# Editing a minibinder against an exonuclease domain-containing protein

The target is an exonuclease domain-containing protein from Bacteroidota.

Target sequence: MMYTIIDVETTGKSGKITEISIFKYDGKNIIDEFTSLVNPEAYIPEYITHLTGINSSMVANAPTFTQIAHSILEITQGCVFVAHSVNFDYNVIRNEFKNIGIKFNRKKLCTVKLSRKLLPGHESYSLGRICNDLNIEISARHRARGDAEATVILFHKLLHTKNAEIAFNIALNKTVIKNQLRLDF

Starting binder sequence: EEPRERVDAILIGDNPAILRMDLAVPDPDGYREVVANVYDRNGRLVIHREKRVPADAEPDDTEAMLLPR

Here is the predicted structure of the unmutated complex.
């Protein structure tokens, strides 16, 4: 099973990507990485710069989404799309593809949902808090890359947790029948 | 890191950039890891790519495998 662990930074409400990081993971090793600043072709509100550390000058000479779209299609092809709170990153990327006339469809896995099921008992499942609880360091340099790389480490732990196969199959909308219930009368 | 071959190129266009490719020694399977970094005219890293490619690929084909068009 091939996975791409993905994180994006955005312009906020307008939903345009300012940074993307993608790690291709084969269940044992990272075998490909694509990390890029992105010119969102849109205003970056000051509060977003405060939150992400990304301002207009940093992305002014970066490629646009149109210019990197093919690289994203190529690296994610045949892979399960993995992210922490996956619907956010997935919908942002899918909307960017829609804006350039491309349908983007991938199977998804959410590391928040998987962590709640496979690693119960944490007070918070935000990336920073769950990583701190698991002694996973998050690099502050290039925020999307640091978060994506930490998510790869978290995903590796989840994949190798007891009962991972059942949880993963359920999360991928597959029906799994293990240990049929015996109804005793 | 391991010693790597290095190829530098100037990417011409509306936003000129510098491409630096660091190529690892070929593996026995005929592939090599390549790290590609693209810097804008201000020296800011804007693209980082790592990928295994055929070790016998020409430099132009290697660039096309790693970078946006």
């Amino acid at each position: 099973m091939m996975y791409t662990i993905i994180d994006v930074e955005t312009t906020g409400k307008s939903g345009k990507i300012t940074e993307i990081s993608i790690f291709k993971y084969d269940g044992k090793n990272i075998i490909d990485e694509f990390t890029s600043l992105v010119n969102p072709e849109a205003y970056i509100p000051e509060y977003i710069t405060h939150l992400t550390g990304i301002n207009s000058s940093m992305v002014a000479n970066a490629p646009t989404f149109t210019q990197i779209a093919h690289s994203i299609l190529e690296i994610t092809q045949g892979c399960v799309f993995v992210a922490h709170s996956v619907n956010f990153d997935y919908n942002v990327i899918r909307n960017e593809f829609k804006n350039i006339g491309i349908k983007f469809n991938r199977k998804k896995l959410c590391t928040v949902k998987l962590s709640r099921k496979l690693l119960p008992g944490h007070e918070s499942y935000s990336l920073g808090r769950i990583c701190n609880d698991l002694n996973i360091e998050i690099s502050a340099r290039h925020r999307a890359r640091g978060d994506a790389e930490a998510t790869v480490i978290l995903f590796h732990k989840l994949l190798h947790t007891k009962n991972a196969e059942i949880a993963f199959n359920i999360a991928l909308n597959k029906t799994v029948i293990k240990n049929q219930l015996r109804l005793d009368f | 890191e391991e010693p790597r071959e290095r190829v530098d190129a100037i990417l011409i266009g509306d936003n000129p950039a510098i491409l630096r490719m660091d190529l690892a020694v070929p593996d026995p399977d005929g592939y090599r890891e390549v790290v590609a970094n693209v810097y804008d005219r201000n020296g800011r890293l804007v693209i980082h790519r790592e990928k295994r490619v055929p070790a016998d690929a020409e430099p132009d084909d290697t660039e096309a495998m790693l970078l946006p068009r």

All structures and binding changes here are computed predictions, not laboratory measurements.

## p.Pro68Arg

Q: The starting design is the current lead, and its loop residue Pro68 rests against target Phe34 and Ile68. Is predicted binding increased, decreased or unchanged by p.Pro68Arg?

A: Greatly decreased. The variant has no reliable docked position. A compact, nonpolar ring probably suits this hydrophobic patch better than a long, charged side chain.

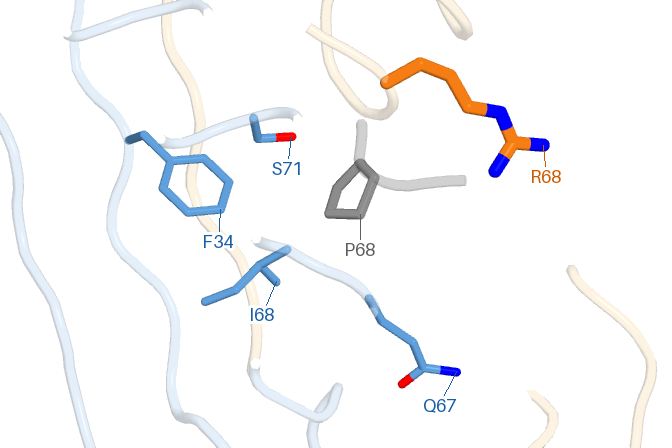
Binder p.Pro68Arg is overlaid on the earlier pose near target Phe34, Gln67, Ile68 and Ser71, with the old side chain gray, the new one orange and target residues blue. Here and below, any dashes link polar atoms that lie close in one sampled model; the discussion ignores those that don't recur across predictions.

## p.Lys51Phe

Q: Lys51, on the binder's fourth strand, touches target Asp32 and forms a salt bridge with target Glu74. Does predicted binding drop with p.Lys51Phe?

A: Yes, it drops steeply, and no convincing complex emerges. An uncharged aromatic ring is likely a poor partner for these acidic residues.

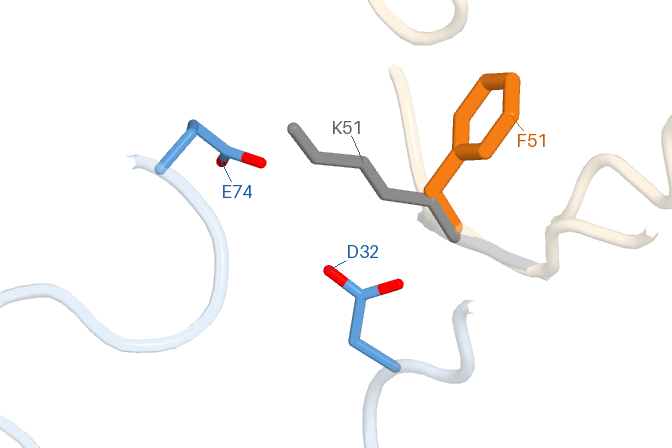
Binder p.Lys51Phe is overlaid on the earlier pose beside target Asp32 and Glu74.

## p.Arg49Ala

Q: On the same strand, Arg49 makes a salt bridge with target Asp32 and lies against target Phe34. Is p.Arg49Ala likely to make the binder stickier?

A: No, it is predicted to be far less sticky, with its placement uncertain. Alanine presumably lacks both the charge and the reach for this site.

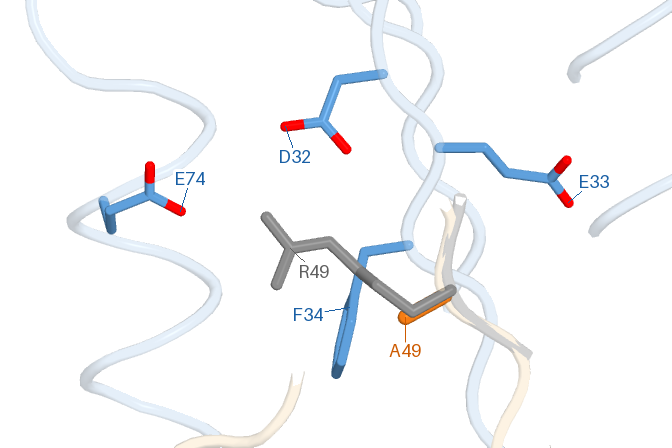
Binder p.Arg49Ala is overlaid on the earlier pose near target Asp32, Glu33, Phe34 and Glu74.

## p.Arg44Tyr

Q: Binder loop residue Arg44 contacts target Leu37 and Met58. How does the p.Arg44Tyr variant bind compared with the current lead?

A: It is predicted to bind more tightly, and becomes the current lead. Tyr44 keeps the contact with target Met58, while binder Leu45 now meets target His142. An aromatic ring may sit well on methionine, though the gain could also come from the neighboring contact.

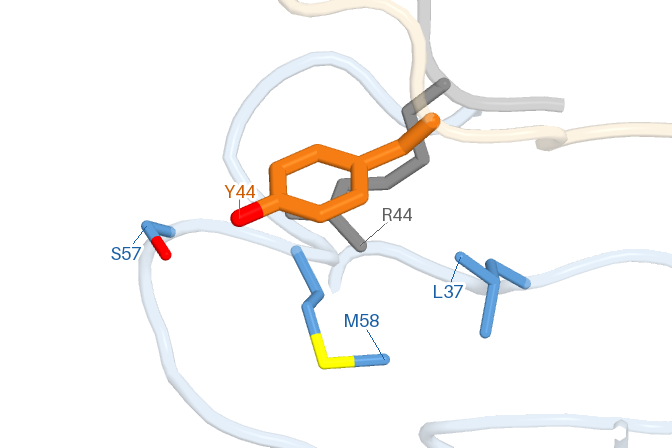
Binder p.Arg44Tyr is shown with target Leu37, Ser57 and Met58.

## p.Ile47Phe and p.Pro68Arg

Q: Binder Ile47, on the fourth strand, touches target Pro63, and binder Pro68 touches target Phe34 and Ile68. Do p.Ile47Phe and p.Pro68Arg together hurt binding?

A: Yes, they hurt predicted binding badly, leaving no dependable pose. Arg68 alone did the same to the starting design, so the effect of Phe47 remains unknown.

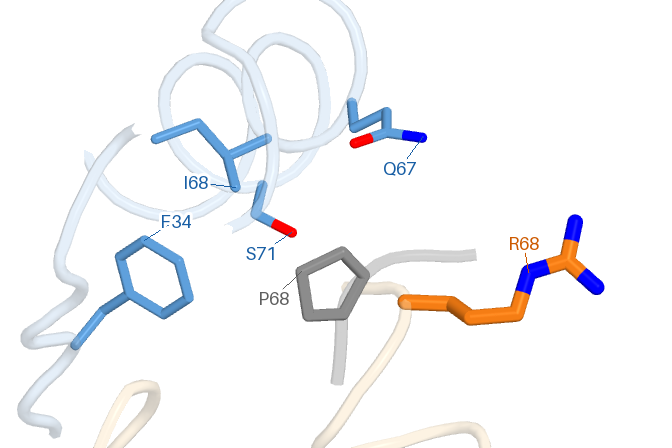
Binder p.Pro68Arg is overlaid on the earlier pose near target Phe34, Gln67, Ile68 and Ser71.

## p.Ile47Met

Q: Binder Ile47 still sits against target Pro63. What happens to binding with p.Ile47Met alone?

A: Predicted binding deteriorates. Met47 leaves target Pro63 for Phe34 and Ser36. Isoleucine's branched shape, which favors strands, may fit here better than flexible methionine.

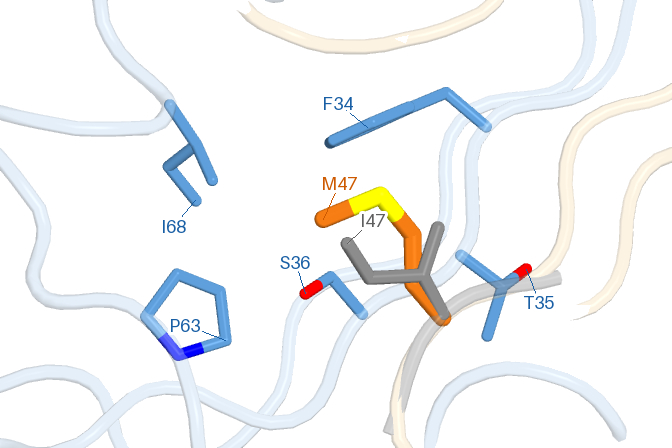
Binder p.Ile47Met is shown among target Phe34, Thr35, Ser36, Pro63 and Ile68.

## p.His48Ala and p.Arg52Ile

Q: On the binder's fourth strand, His48 touches target Glu33 and pairs backbones with target Thr35, while Arg52 just grazes target Ile31. Do p.His48Ala and p.Arg52Ile increase predicted binding, decrease it or leave it unchanged?

A: They decrease it. Neither new residue keeps a stable contact, and the binder shifts. Its Leu45, Val46 and Pro68 lose touch with target His142, Ala62 and Phe34, respectively. Disturbed strand pairing is a plausible cause, but the two edits cannot be separated.

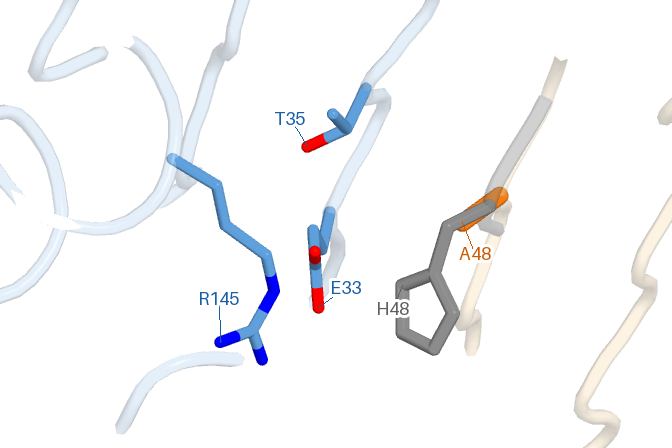
Binder p.His48Ala is shown with target Glu33, Thr35 and Arg145.

## p.Arg49Gln

Q: Binder Arg49 pairs with target Asp32 and leans on target Phe34. Does predicted binding drop with p.Arg49Gln?

A: Yes, it drops sharply, and the binder cannot be placed with confidence. Glutamine is longer than alanine and can hydrogen bond, yet fares similarly, suggesting that arginine's charge or full length matters.

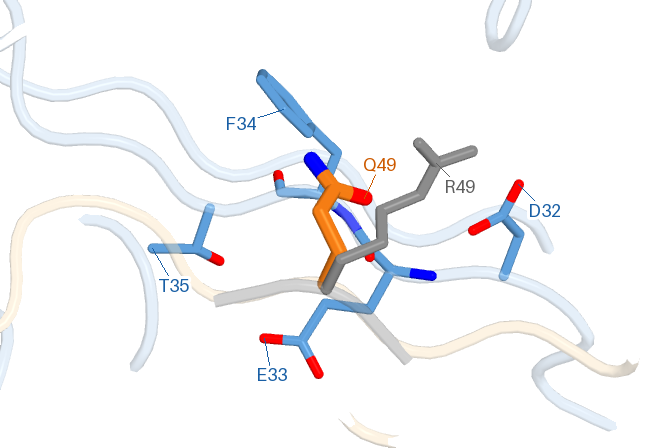
Binder p.Arg49Gln is overlaid on the earlier pose near target Asp32, Glu33, Phe34 and Thr35.

## p.Asp27Glu

Q: Asp27, in a binder loop, has no lasting contact with the target. Is p.Asp27Glu likely to make the binder stickier?

A: Yes, likely stickier, and this variant becomes the current lead. Glu27 also stays off the target, but binder Ile12 now touches target Pro63, and binder Glu50 forms a salt bridge with target Arg145. Any effect seems indirect, and the contacts do not reveal how it arises.

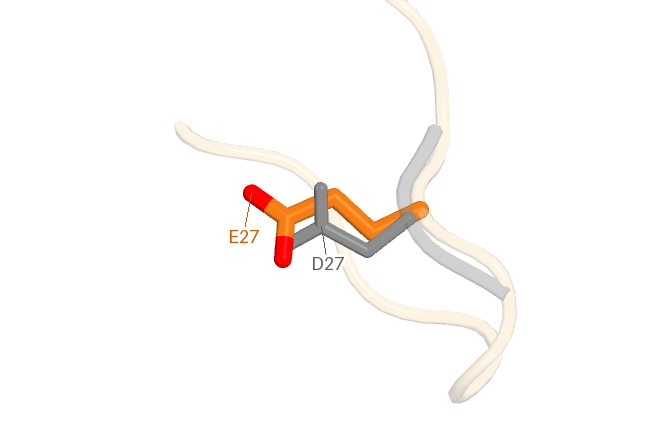
Binder p.Asp27Glu is shown with no target residue close enough to draw.

## p.Tyr44Arg

Q: In the current lead, binder Tyr44 lies against target Ser57 and Met58. How does the p.Tyr44Arg variant bind by comparison?

A: It is predicted to bind much more weakly. Arg44 returns to target Leu37 and Met58. Binder Lys51 gains a salt bridge to target Glu74, but binder Ile12 loses target Pro63. In this sequence, tyrosine may help hold the wider interface in position.

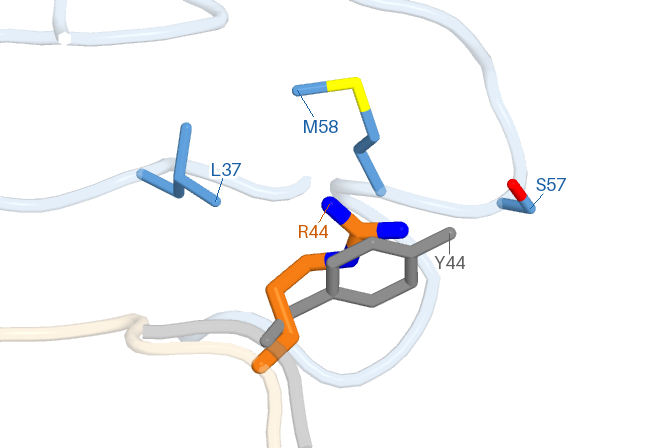
Binder p.Tyr44Arg is shown with target Leu37, Ser57 and Met58.

## p.Tyr44Lys

Q: Binder Tyr44 remains against target Ser57 and Met58. Does p.Tyr44Lys hurt binding?

A: Yes, it severely hurts predicted binding, and no trustworthy complex forms. Lysine lacks the flat group that tyrosine and arginine share, which may matter for covering target Met58.

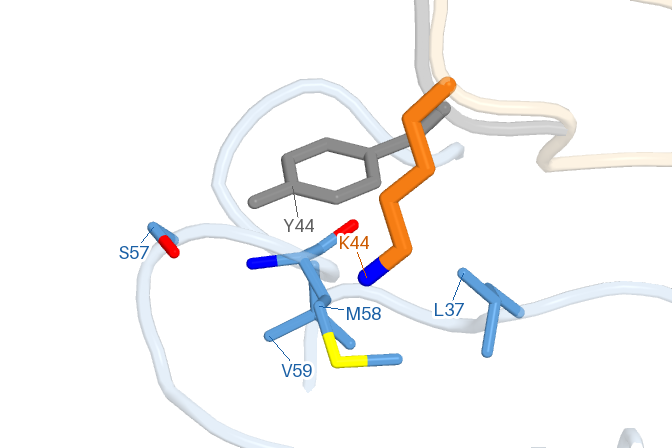
Binder p.Tyr44Lys is overlaid on the earlier pose near target Leu37, Ser57, Met58 and Val59.

## p.Leu45Val

Q: Binder loop residue Leu45 only brushes target Leu37 and His142. What happens to binding with p.Leu45Val?

A: Predicted binding stays about level, and the current lead keeps leucine. Val45 makes the same glancing contacts, so this position probably contributes little.

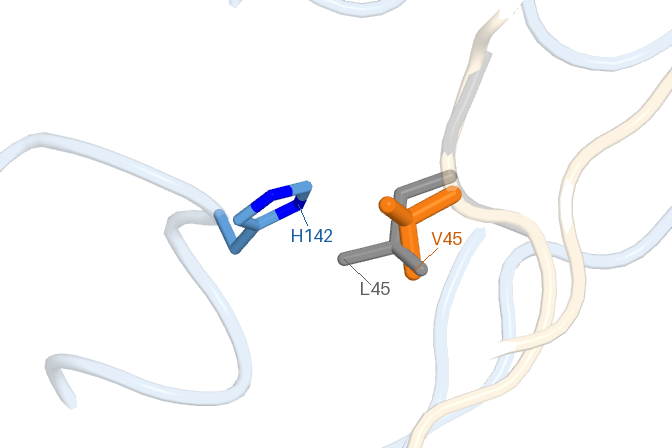
Binder p.Leu45Val is shown beside target His142.

## p.Asp40Asn

Q: Binder loop residue Asp40 touches target Asn61. Is predicted binding increased, decreased or unchanged by p.Asp40Asn?

A: Greatly decreased, with no settled binding position. The edit removes a charge while nearly preserving shape. Aspartate might stabilize the binder's loop, but its target contact alone does not explain the loss.

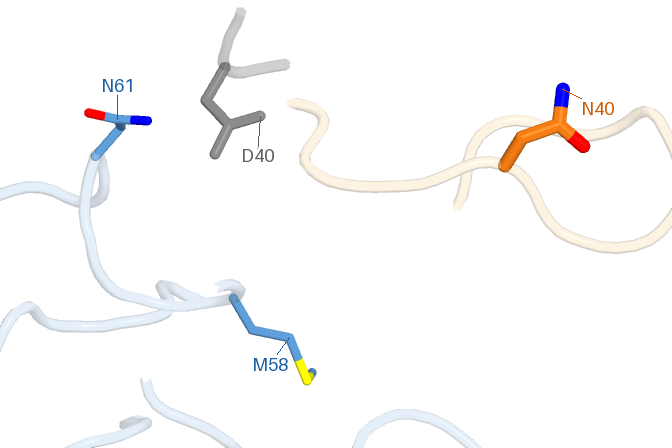
Binder p.Asp40Asn is overlaid on the earlier pose near target Met58 and Asn61.

## p.Ile10Val and p.Glu50Arg

Q: Ile10, on the binder's first strand, makes no steady target contact. Glu50, on the fourth, pairs backbones with target Glu33, sits near that residue's negative charge and forms a salt bridge with target Arg145. Does predicted binding drop with p.Ile10Val and p.Glu50Arg?

A: No, it climbs, and both edits enter the current lead. Val10 stays off the target. Arg50 keeps the backbone pairing and forms a salt bridge with target Glu33, at the price of a like charge near target Arg145. Matching Glu33 may matter more, though neither edit is tested alone.

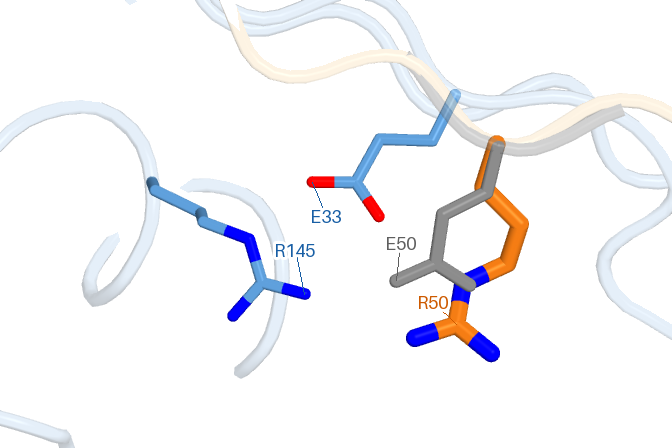
Binder p.Glu50Arg is shown with target Glu33 and Arg145.

## p.Gly13Met and p.His48Tyr

Q: Binder loop residue Gly13 skims target Gln67, while binder His48 touches target Glu33 and pairs backbones with target Thr35. Are p.Gly13Met and p.His48Tyr likely to make the binder stickier?

A: No, likely far less sticky. Met13 settles against target Gln67 and Tyr48 keeps histidine's contacts. However, binder Ile12 loses target Pro63, and binder Tyr44 loses its packing and hydrogen bond with target Ser57. Added bulk at either position may unseat these contacts.

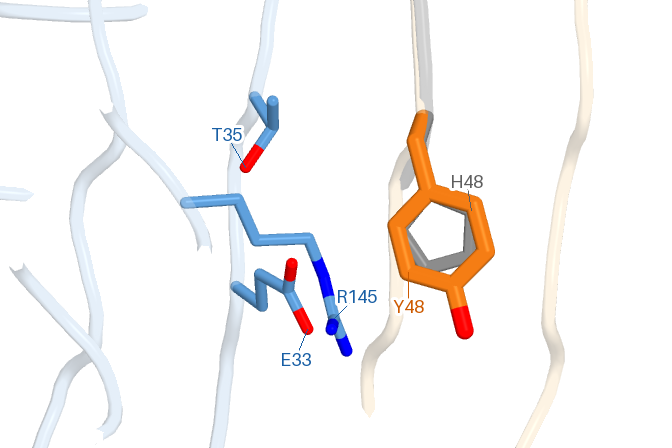
Binder p.His48Tyr is shown with target Glu33, Thr35 and Arg145.

## p.Tyr44Arg with Val10 and Arg50

Q: Binder Tyr44 now hydrogen bonds to target Ser57 and lies against both it and Met58. How does the p.Tyr44Arg variant bind compared with this current lead?

A: It is predicted to bind about as well, so tyrosine stays. Arg44 again touches target Leu37 and Met58. The same edit was costly before Val10 and Arg50 arrived, suggesting that tyrosine's advantage depends on the rest of the binder.

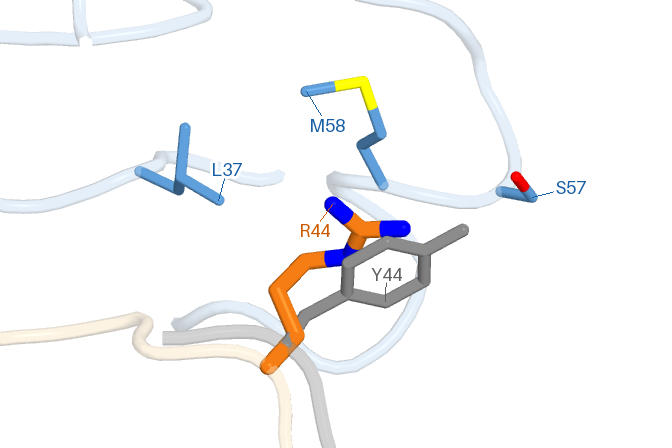
Binder p.Tyr44Arg is shown with target Leu37, Ser57 and Met58.

## The resulting design

The best design carries p.Ile10Val, p.Asp27Glu, p.Arg44Tyr and p.Glu50Arg. It is predicted to bind far better than the start, with a confidently modelled interface.

Final binder sequence: EEPRERVDAVLIGDNPAILRMDLAVPEPDGYREVVANVYDRNGYLVIHRRKRVPADAEPDDTEAMLLPR

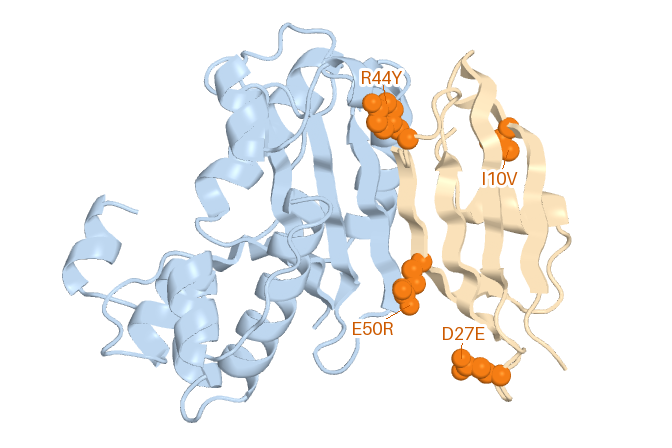
The final complex shows the target in pale blue and the binder in pale orange, with side chains that differ from the start as orange spheres.

## What this target wants

The predictions favor a binder strand running along the target's own, with binder Val46, His48 and Arg50 making backbone hydrogen bonds to target Leu37, Thr35 and Glu33. Positive side chains at binder positions 49, 50 and 51 match target Asp32, Glu33 and Glu74, although the evidence for Arg50 comes from a paired edit.

They also favor compact nonpolar packing, with binder Pro68 on target Phe34 and Ile68, and binder Ile47 and Ile12 on target Pro63. Binder position 40 prefers aspartate to asparagine. At position 44, tyrosine is the most consistent choice against target Met58, while arginine matches it only in the final sequence.

The predictions argue against removing the charge at binder position 40, 49 or 51, and against lysine at 44, methionine at 47 or arginine at 68. Enlarging binder Gly13 and His48 together is also disfavored, as is combining Ala48 with Ile52.